Scientist: The surface to cover on this bacterial DUF2442 domain-containing protein is an exposed strand, flanked by nonpolar side chains and several arginines. Our binder is a 93-residue minibinder.

The target sequence: MSTLAKGLRFDDLMMWVDLMDGRQLGVPLAYFPRLLNATPQQRCDYVISGGGAGIHWDALDEDISVEGLLAGRGDLTARHRMAA

The starting binder: SPTVRMFLFLGLAERFGVDRATTRAALQEAYEEARAENPEVFATIEASLRIEPEDPDDPDDPGLVGTLTLVADAETGRAIMTRLARRFFELLQ

Backbone model:
């Protein structure tokens, strides 16, 4: 678990995750429907947890694992649970 | 200057109402167009595209994940990633 998030940035297409090792991870917002449909204020209202291993949006009920993003895992929980 | 690597996640076939083959072709085309439009940039960076099932343990899952890995400076990497993503979504519409 050497790769941890230190911050996020958003533009109209992408969430950019700044990693502590200097890499940047770009993720299309379309992959996370709750973030895609959120307001800018809601997107920015996140908490970085586990020393950078996770990112939480309490208002959106969204959790993202940095390890999962790096492994290419999508929002399987949101697809399964949130598709309804 | 530090090396930068970036992902692009595209588990999108069902979400956009298109089949898996169309989604894969659009992502591949967007990648090839980015390379063709930026030959000098791509001569100086490392780039690879991987397209795989979103859930490899469920072969019936129609979802795909596309991962673009770039070894580039941050400004160049973001510009390429954003352009590829924009083109990919244009091709799906």
């Amino acid at each position: 678990m050497s790769t941890l998030a230190k911050g996020l940035r958003f533009d109209d297409l992408m969430m950019w995750v700044d990693l502590m090792d200097g890499r940047q991870l770009g993720v299309p917002l379309a992959y996370f429907p709750r973030l895609l449909n959120a307001t800018p204020q809601q997107r920015c209202d996140y908490v970085i947890s586990g020393g950078g291993a996770g990112i939480h949006w309490d208002a959106l009920d969204e959790d993202i694992s940095v390890e999962g993003l790096l492994a290419g895992r999508g929002d399987l929980t949101a697809r399964h649970r949130m598709a309804a | 200057s530090p090396t930068v690597r970036m992902f692009l996640f595209l588990g999108l076939a069902e979400r956009f109402g298109v089949d898996r083959a169309t989604t894969r072709a659009a992502l591949q085309e967007a990648y090839e167009e980015a390379r063709a439009e930026n030959p000098e940039v791509f001569a100086t960076i490392e780039a690879s595209l991987r397209i795989e099932p979103e859930d490899p343990d469920d072969p019936d899952d129609p979802g795909l994940v596309g991962t673009l890995t770039l070894v580039a400076d941050a400004e160049t990497g973001r510009a390429i990633m954003t352009r590829l993503a924009r083109r990919f979504f244009e091709l799906l519409q």

How do they meet?

Colleague: The binder's first strand pairs with the target around G26, while its third helix covers target W16 and reaches P28 and A30. Every structure and change in binding here is predicted rather than measured.

Scientist: Does the binder hold the target better with R5A, F9P and L10A?

Colleague: No, it is predicted to bind about the same. In the first strand, A5 trades contact with target R23 for backbone hydrogen bonds to Q24 and G26. Position 9 moves from target L25 and G72 to P28 and Y31, which binder L10 grazes but A10 leaves. The gains and losses may cancel.

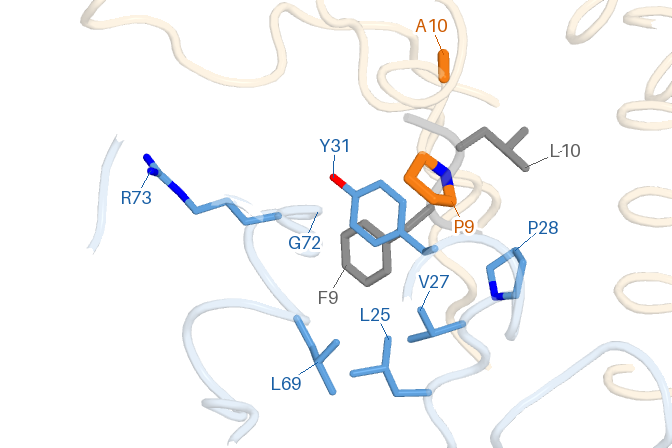
F9P and L10A near target L25, P28 and Y31, with old side chains gray, new ones orange and target residues blue. Each close-up shows one of several predicted models, with close polar atoms joined by dashes; the text goes by what most predictions agree on, which may be fewer bonds.

Scientist: Where does F7E belong: stronger binder, weaker binder or no change?

Colleague: Essentially no change, as modelled. The glutamate keeps phenylalanine's backbone bond to target G26, adds one to Q24 and forms a salt bridge with R23, but binder R15 loses its hydrogen bond to target Y31.

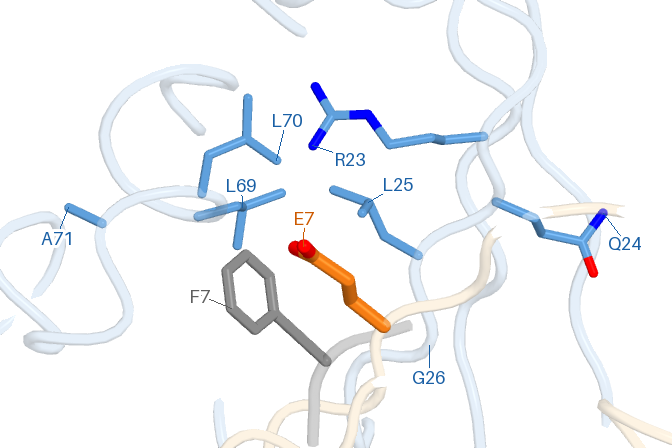
F7E beside target R23, Q24 and G26.

Scientist: What is your estimate: does F89W strengthen, weaken or preserve binding?

Colleague: Weakens, by this estimate. In the third helix, F89 rests against target L13, P28 and A30. Tryptophan keeps only A30 and the binder shifts, suggesting that the larger ring fits poorly.

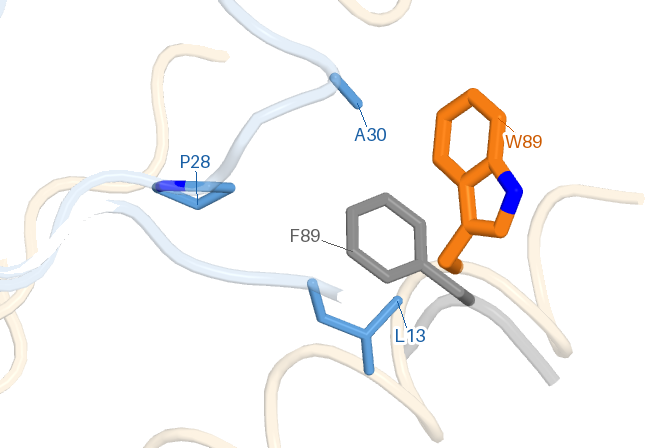
F89W beside target L13, P28 and A30.

Scientist: Does the variant with L10F and F89V lose affinity?

Colleague: Yes, predicted affinity falls. Binder F10 leans more firmly on target Y31, but V89 loses the phenylalanine's contacts, and salt bridges to target R79 and D12 disappear. Valine may be too short, though neither swap is isolated.

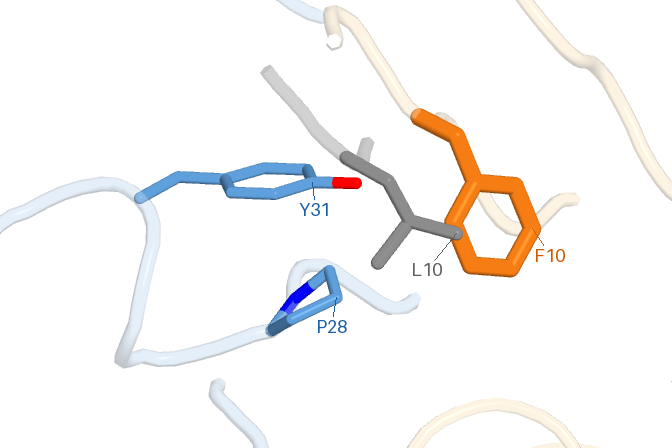
L10F beside target P28 and Y31.

Scientist: Is binding better with R78W?

Colleague: No, it is predicted to be far worse. Despite the like charge of target R9, this helix arginine lies against R9 and W16 and hydrogen bonds to Q24. With tryptophan, the binder has no reliable placement. A rigid ring probably cannot replace a flexible chain with a polar tip.

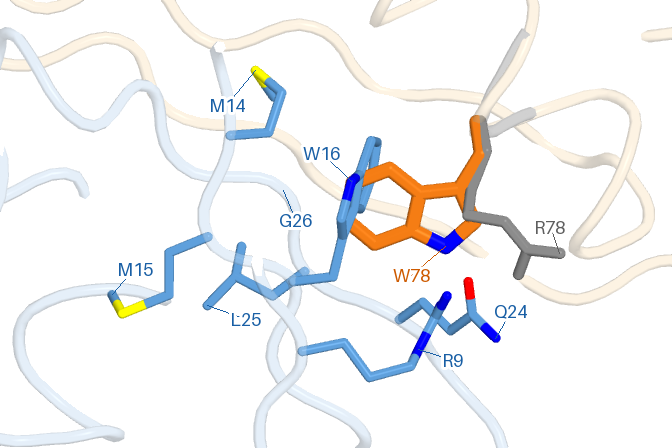
R78W overlaid on the parent's pose, near target R9, W16 and Q24.

Scientist: Stronger, weaker or unchanged with L8E, F9S and E14D?

Colleague: Much weaker in the prediction. In the parent, L8 meets target M14, F9 meets target L25 and G72, and loop residue E14 pairs with target R79. The variant's placement is too uncertain to assign contacts. Putting polar groups against nonpolar surface is a plausible cause.

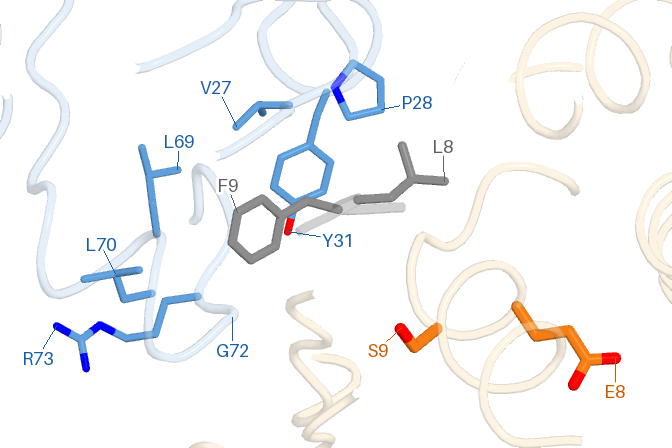
F9S and L8E overlaid on the parent's pose, near target P28, Y31 and G72.

Scientist: Would you expect E54V to strengthen, weaken or preserve binding?

Colleague: I expect it roughly to preserve binding. This loop position gives up its salt bridge with target R79 and only brushes A71. Binder E14 and D61 lose their bridges to R79 too, so those pairings seem dispensable.

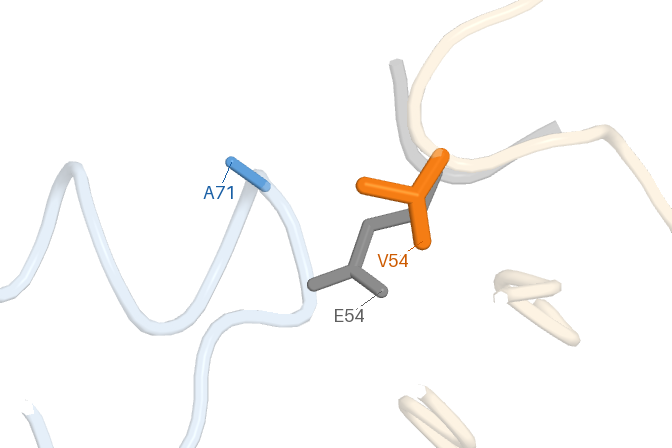
E54V near target A71, with the old binder overlaid on the new pose.

Scientist: Do V65Y, T82F and F89W together cost affinity?

Colleague: Yes, the computed loss is large. In the parent, V65 sits against target G72, T82 skims the surface around target M14, and F89 covers the patch at target P28. With all three enlarged, no dependable arrangement emerges. Crowding is plausible, and F89W is unfavorable even alone.

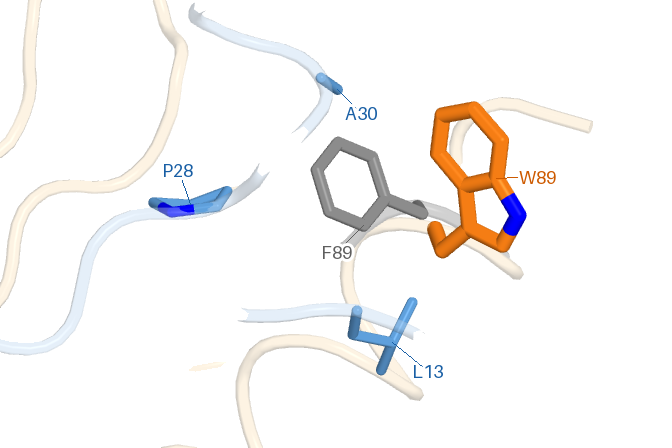
F89W overlaid on the parent's pose, near target L13, P28 and A30.

Scientist: Does E54D make it bind better?

Colleague: No, predicted binding is about the same. The shorter acid exchanges the bridge to target R79 for a hydrogen bond to the backbone of G74. Again the R79 bridges go at little apparent cost.

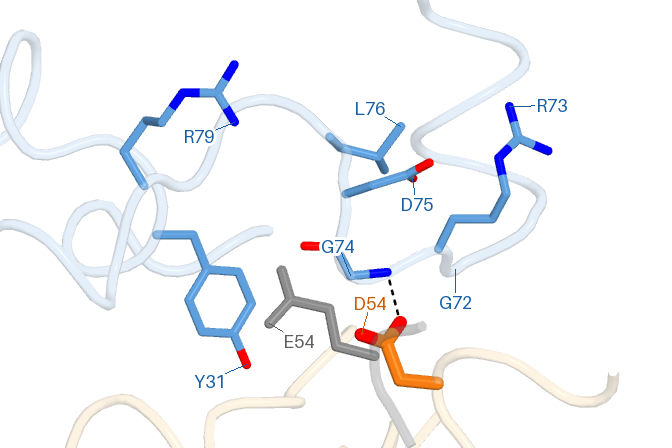
E54D near target G74 and R79.

Scientist: How would you sort V65Q: stronger, weaker or unchanged?

Colleague: Weaker, as modelled. Valine in the third strand fits against target G72, whereas glutamine only grazes A71 and G72, and the binder shifts. Glycine leaves the backbone exposed, which may suit a compact nonpolar partner.

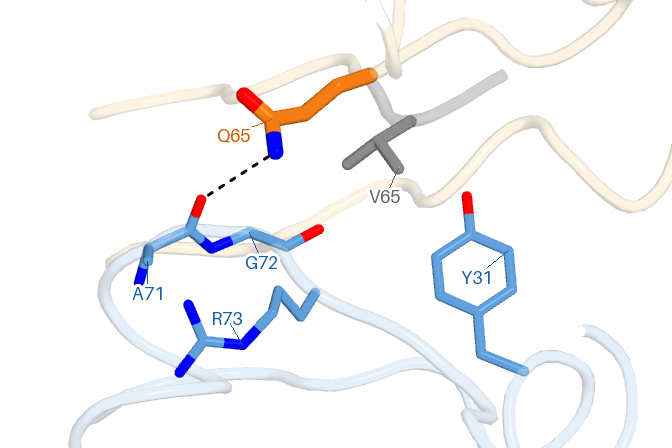
V65Q beside target A71 and G72.

Scientist: What is your estimate for R5D with F9V?

Colleague: They strengthen binding greatly, by this estimate, and this variant replaces the start as the parent sequence. Binder D5 still touches target R23 and adds a backbone bond to Q24. Binder V9 keeps target L25, trades G72 for L70 and bonds to the backbone of G26. Less repulsion from R23 and valine's preference for strands could both help, but their shares are unresolved.

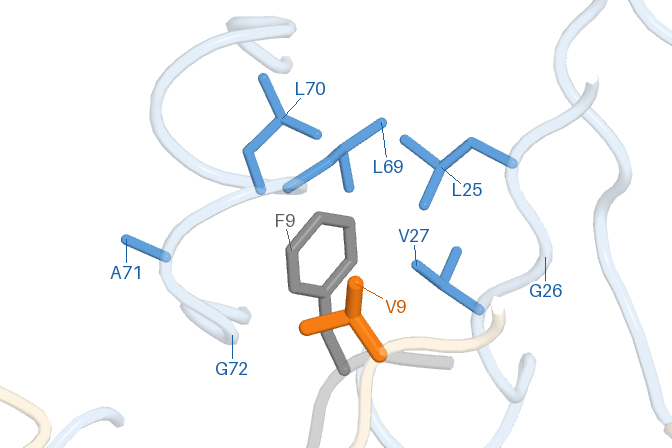
F9V near target L25, G26 and L70, with the old binder overlaid on the new pose.

Scientist: Does that parent lose affinity with L10V and R86S?

Colleague: Yes, predicted affinity drops sharply. Position 10 moves from target P28 to Y31, position 86 still only skims target L13, and binder F7 loses its packing against target Q24. These modest changes do not explain so large a loss.

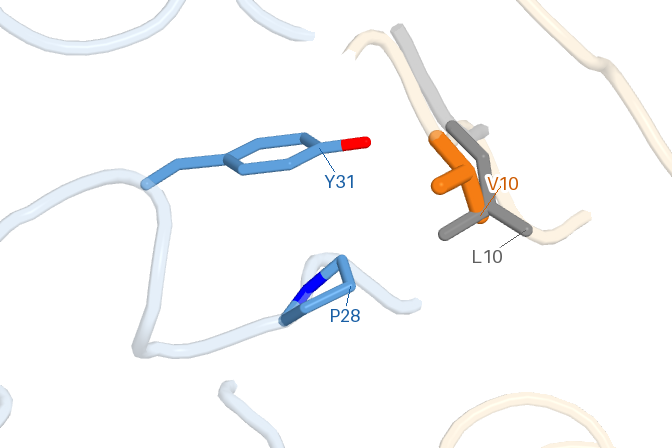
L10V beside target P28 and Y31.

Scientist: Does the binder do better with F7L?

Colleague: Yes, predicted binding improves, and L7 joins the parent sequence. Phenylalanine touches target L19, R23, Q24, L25 and L70. Leucine keeps just the R23 packing and the backbone bonds to Q24 and G26, so the contacts leave the gain unexplained.

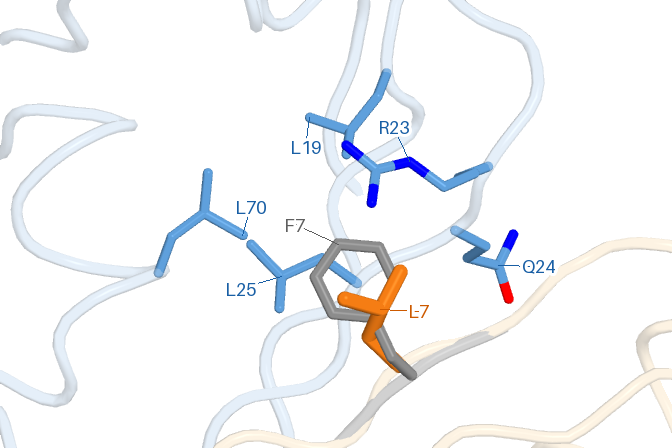
F7L among target L19, R23, L25 and L70.

Scientist: Which bin for L8V: stronger, weaker or no change?

Colleague: Far weaker, as computed. Leucine lightly touches target M14 and G26, while valine settles against W16 and G26, and binder V65 loses target A71. Branching next to the backbone might disturb the paired strands here, but the contacts give no clear cause.

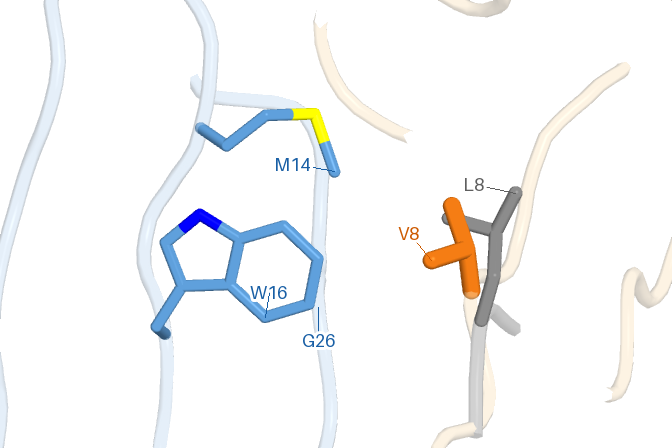
L8V near target M14, W16 and G26.

Scientist: Would G11P, A13D and Q28L strengthen, weaken or preserve binding?

Colleague: Strengthen, by this prediction, and all three enter the parent sequence. Binder P11 keeps glycine's backbone bond to target Y31 and adds packing against Y31 and G72, although binder V9 loses its bond to target G26. Binder positions 13, in a loop, and 28, in the first helix, make no lasting contact before or after. Proline is a plausible contributor, but no variant isolates it.

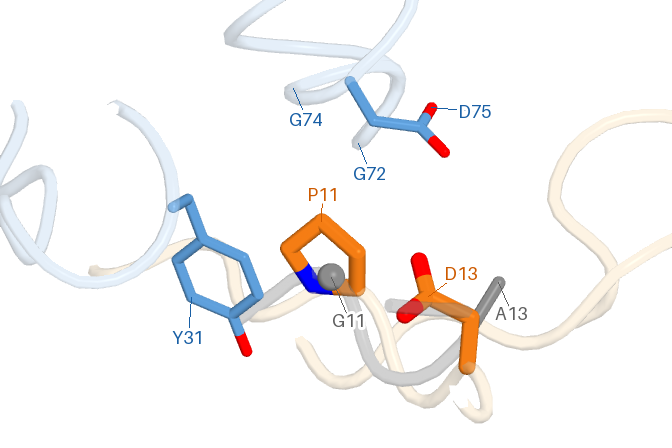
G11P and A13D, with target Y31 and G72.

Scientist: Does the variant with M6Q and P11I lose affinity?

Colleague: Yes, a great deal in the prediction. Binder I11 keeps proline's contacts, but Q6 loses methionine's packing on target W16 while gaining a hydrogen bond to Q24. Uncovering that ring may be costly, as may losing proline's rigidity.

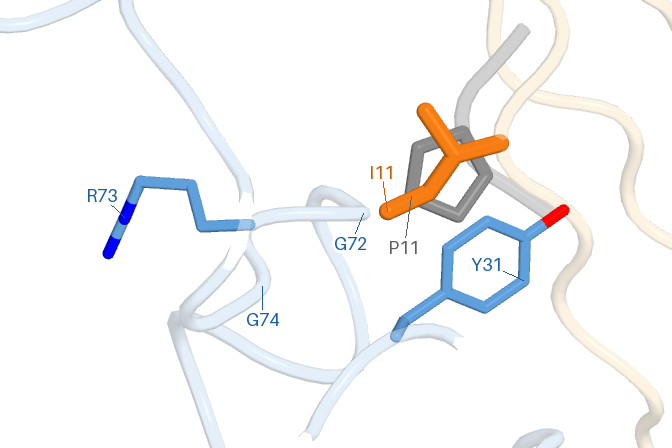
P11I beside target Y31 and G72.

Scientist: Is the target bound better with D5Y and T82Y?

Colleague: No, about the same, as modelled. Binder Y5 keeps aspartate's contacts, so a negative charge seems optional there. In the third helix, position 82 moves from target M14 to D11, D12 and L13, hydrogen bonding to D12, while binder L7 loses packing.

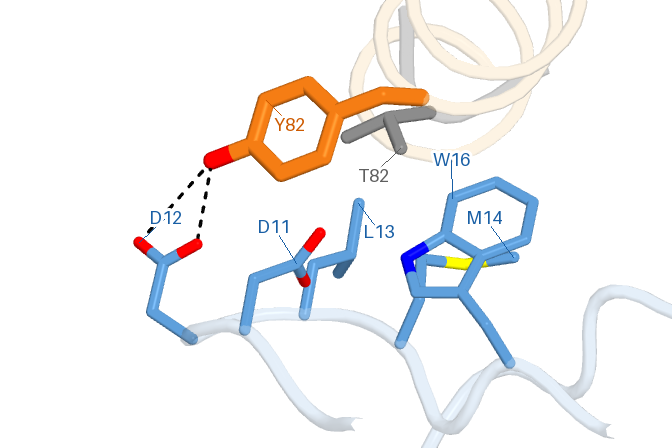
T82Y near target D11, D12, L13 and M14.

Scientist: How would you sort L7N with L8Y: stronger, weaker or no change?

Colleague: Much weaker, by the prediction. Binder N7 loses leucine's packing on target R23 and L25 and its backbone bonds to Q24 and G26. Binder Y8 only grazes target G26, P28 and Y31, where leucine rests against the first two. The binder shifts, suggesting that the swaps together disrupt strand pairing.

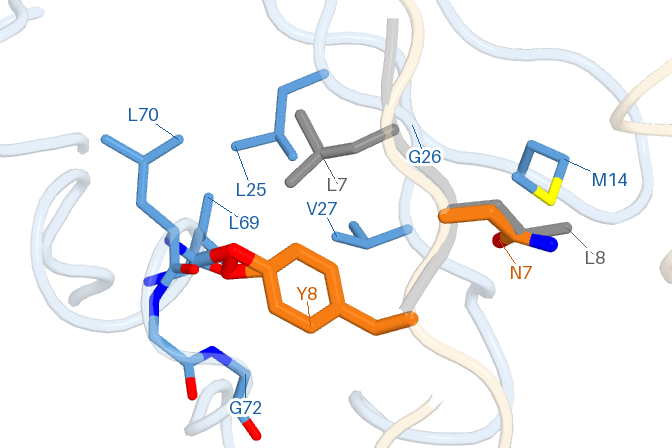
L7N and L8Y near target M14, L25 and G26, with the old binder overlaid on the new pose.

Scientist: In your estimate, do D5N and T82I strengthen, weaken or preserve binding?

Colleague: They preserve binding, by this estimate, and the parent sequence stays. Binder N5 keeps its contact with target R23 and the backbone bond to Q24, while binder I82 trades target M14 for W16. Both positions appear tolerant.

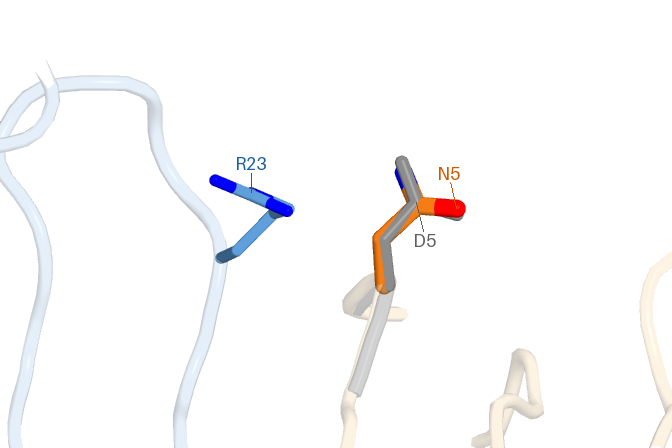
D5N beside target R23.

Scientist: Which design comes out best, and what does this target want?

Colleague: The best carries R5D, F7L, F9V, G11P, A13D and Q28L: SPTVDMLLVLPLDERFGVDRATTRAALLEAYEEARAENPEVFATIEASLRIEPEDPDDPDDPGLVGTLTLVADAETGRAIMTRLARRFFELLQ

It is predicted to bind far better than the start, with a confidently modelled interface.

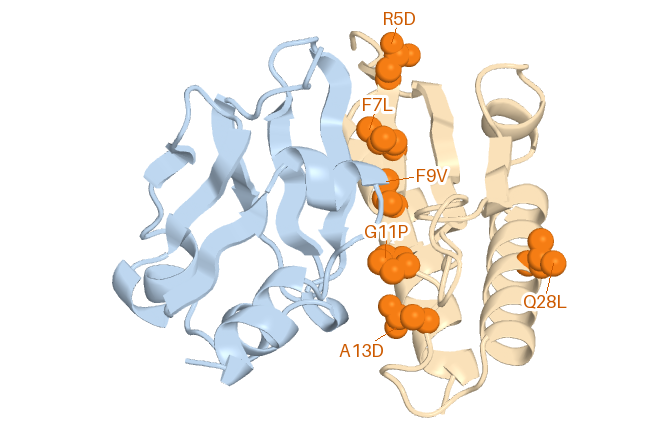
The final complex, with the target pale blue, the binder pale orange and side chains that differ from the start as orange spheres.

The predictions favor a binder strand paired with target Q24 and G26 and lined with nonpolar side chains: M6 on target W16, L7 and V9 on target L25, L8 and L10 on target P28, and P11 on target Y31. Around that strand, they favor compact V65 against target G72, R78 reaching target W16 and Q24, and F89 over target P28 and A30.

Binder position 5 accepts aspartate, asparagine or tyrosine, positions 54 and 82 allow some variety, and salt bridges to target R79 seem to add little. The predictions argue against replacing binder L8, putting tryptophan at 78 or 89 or glutamine at 65, and combining swaps that strip the strand of its nonpolar packing.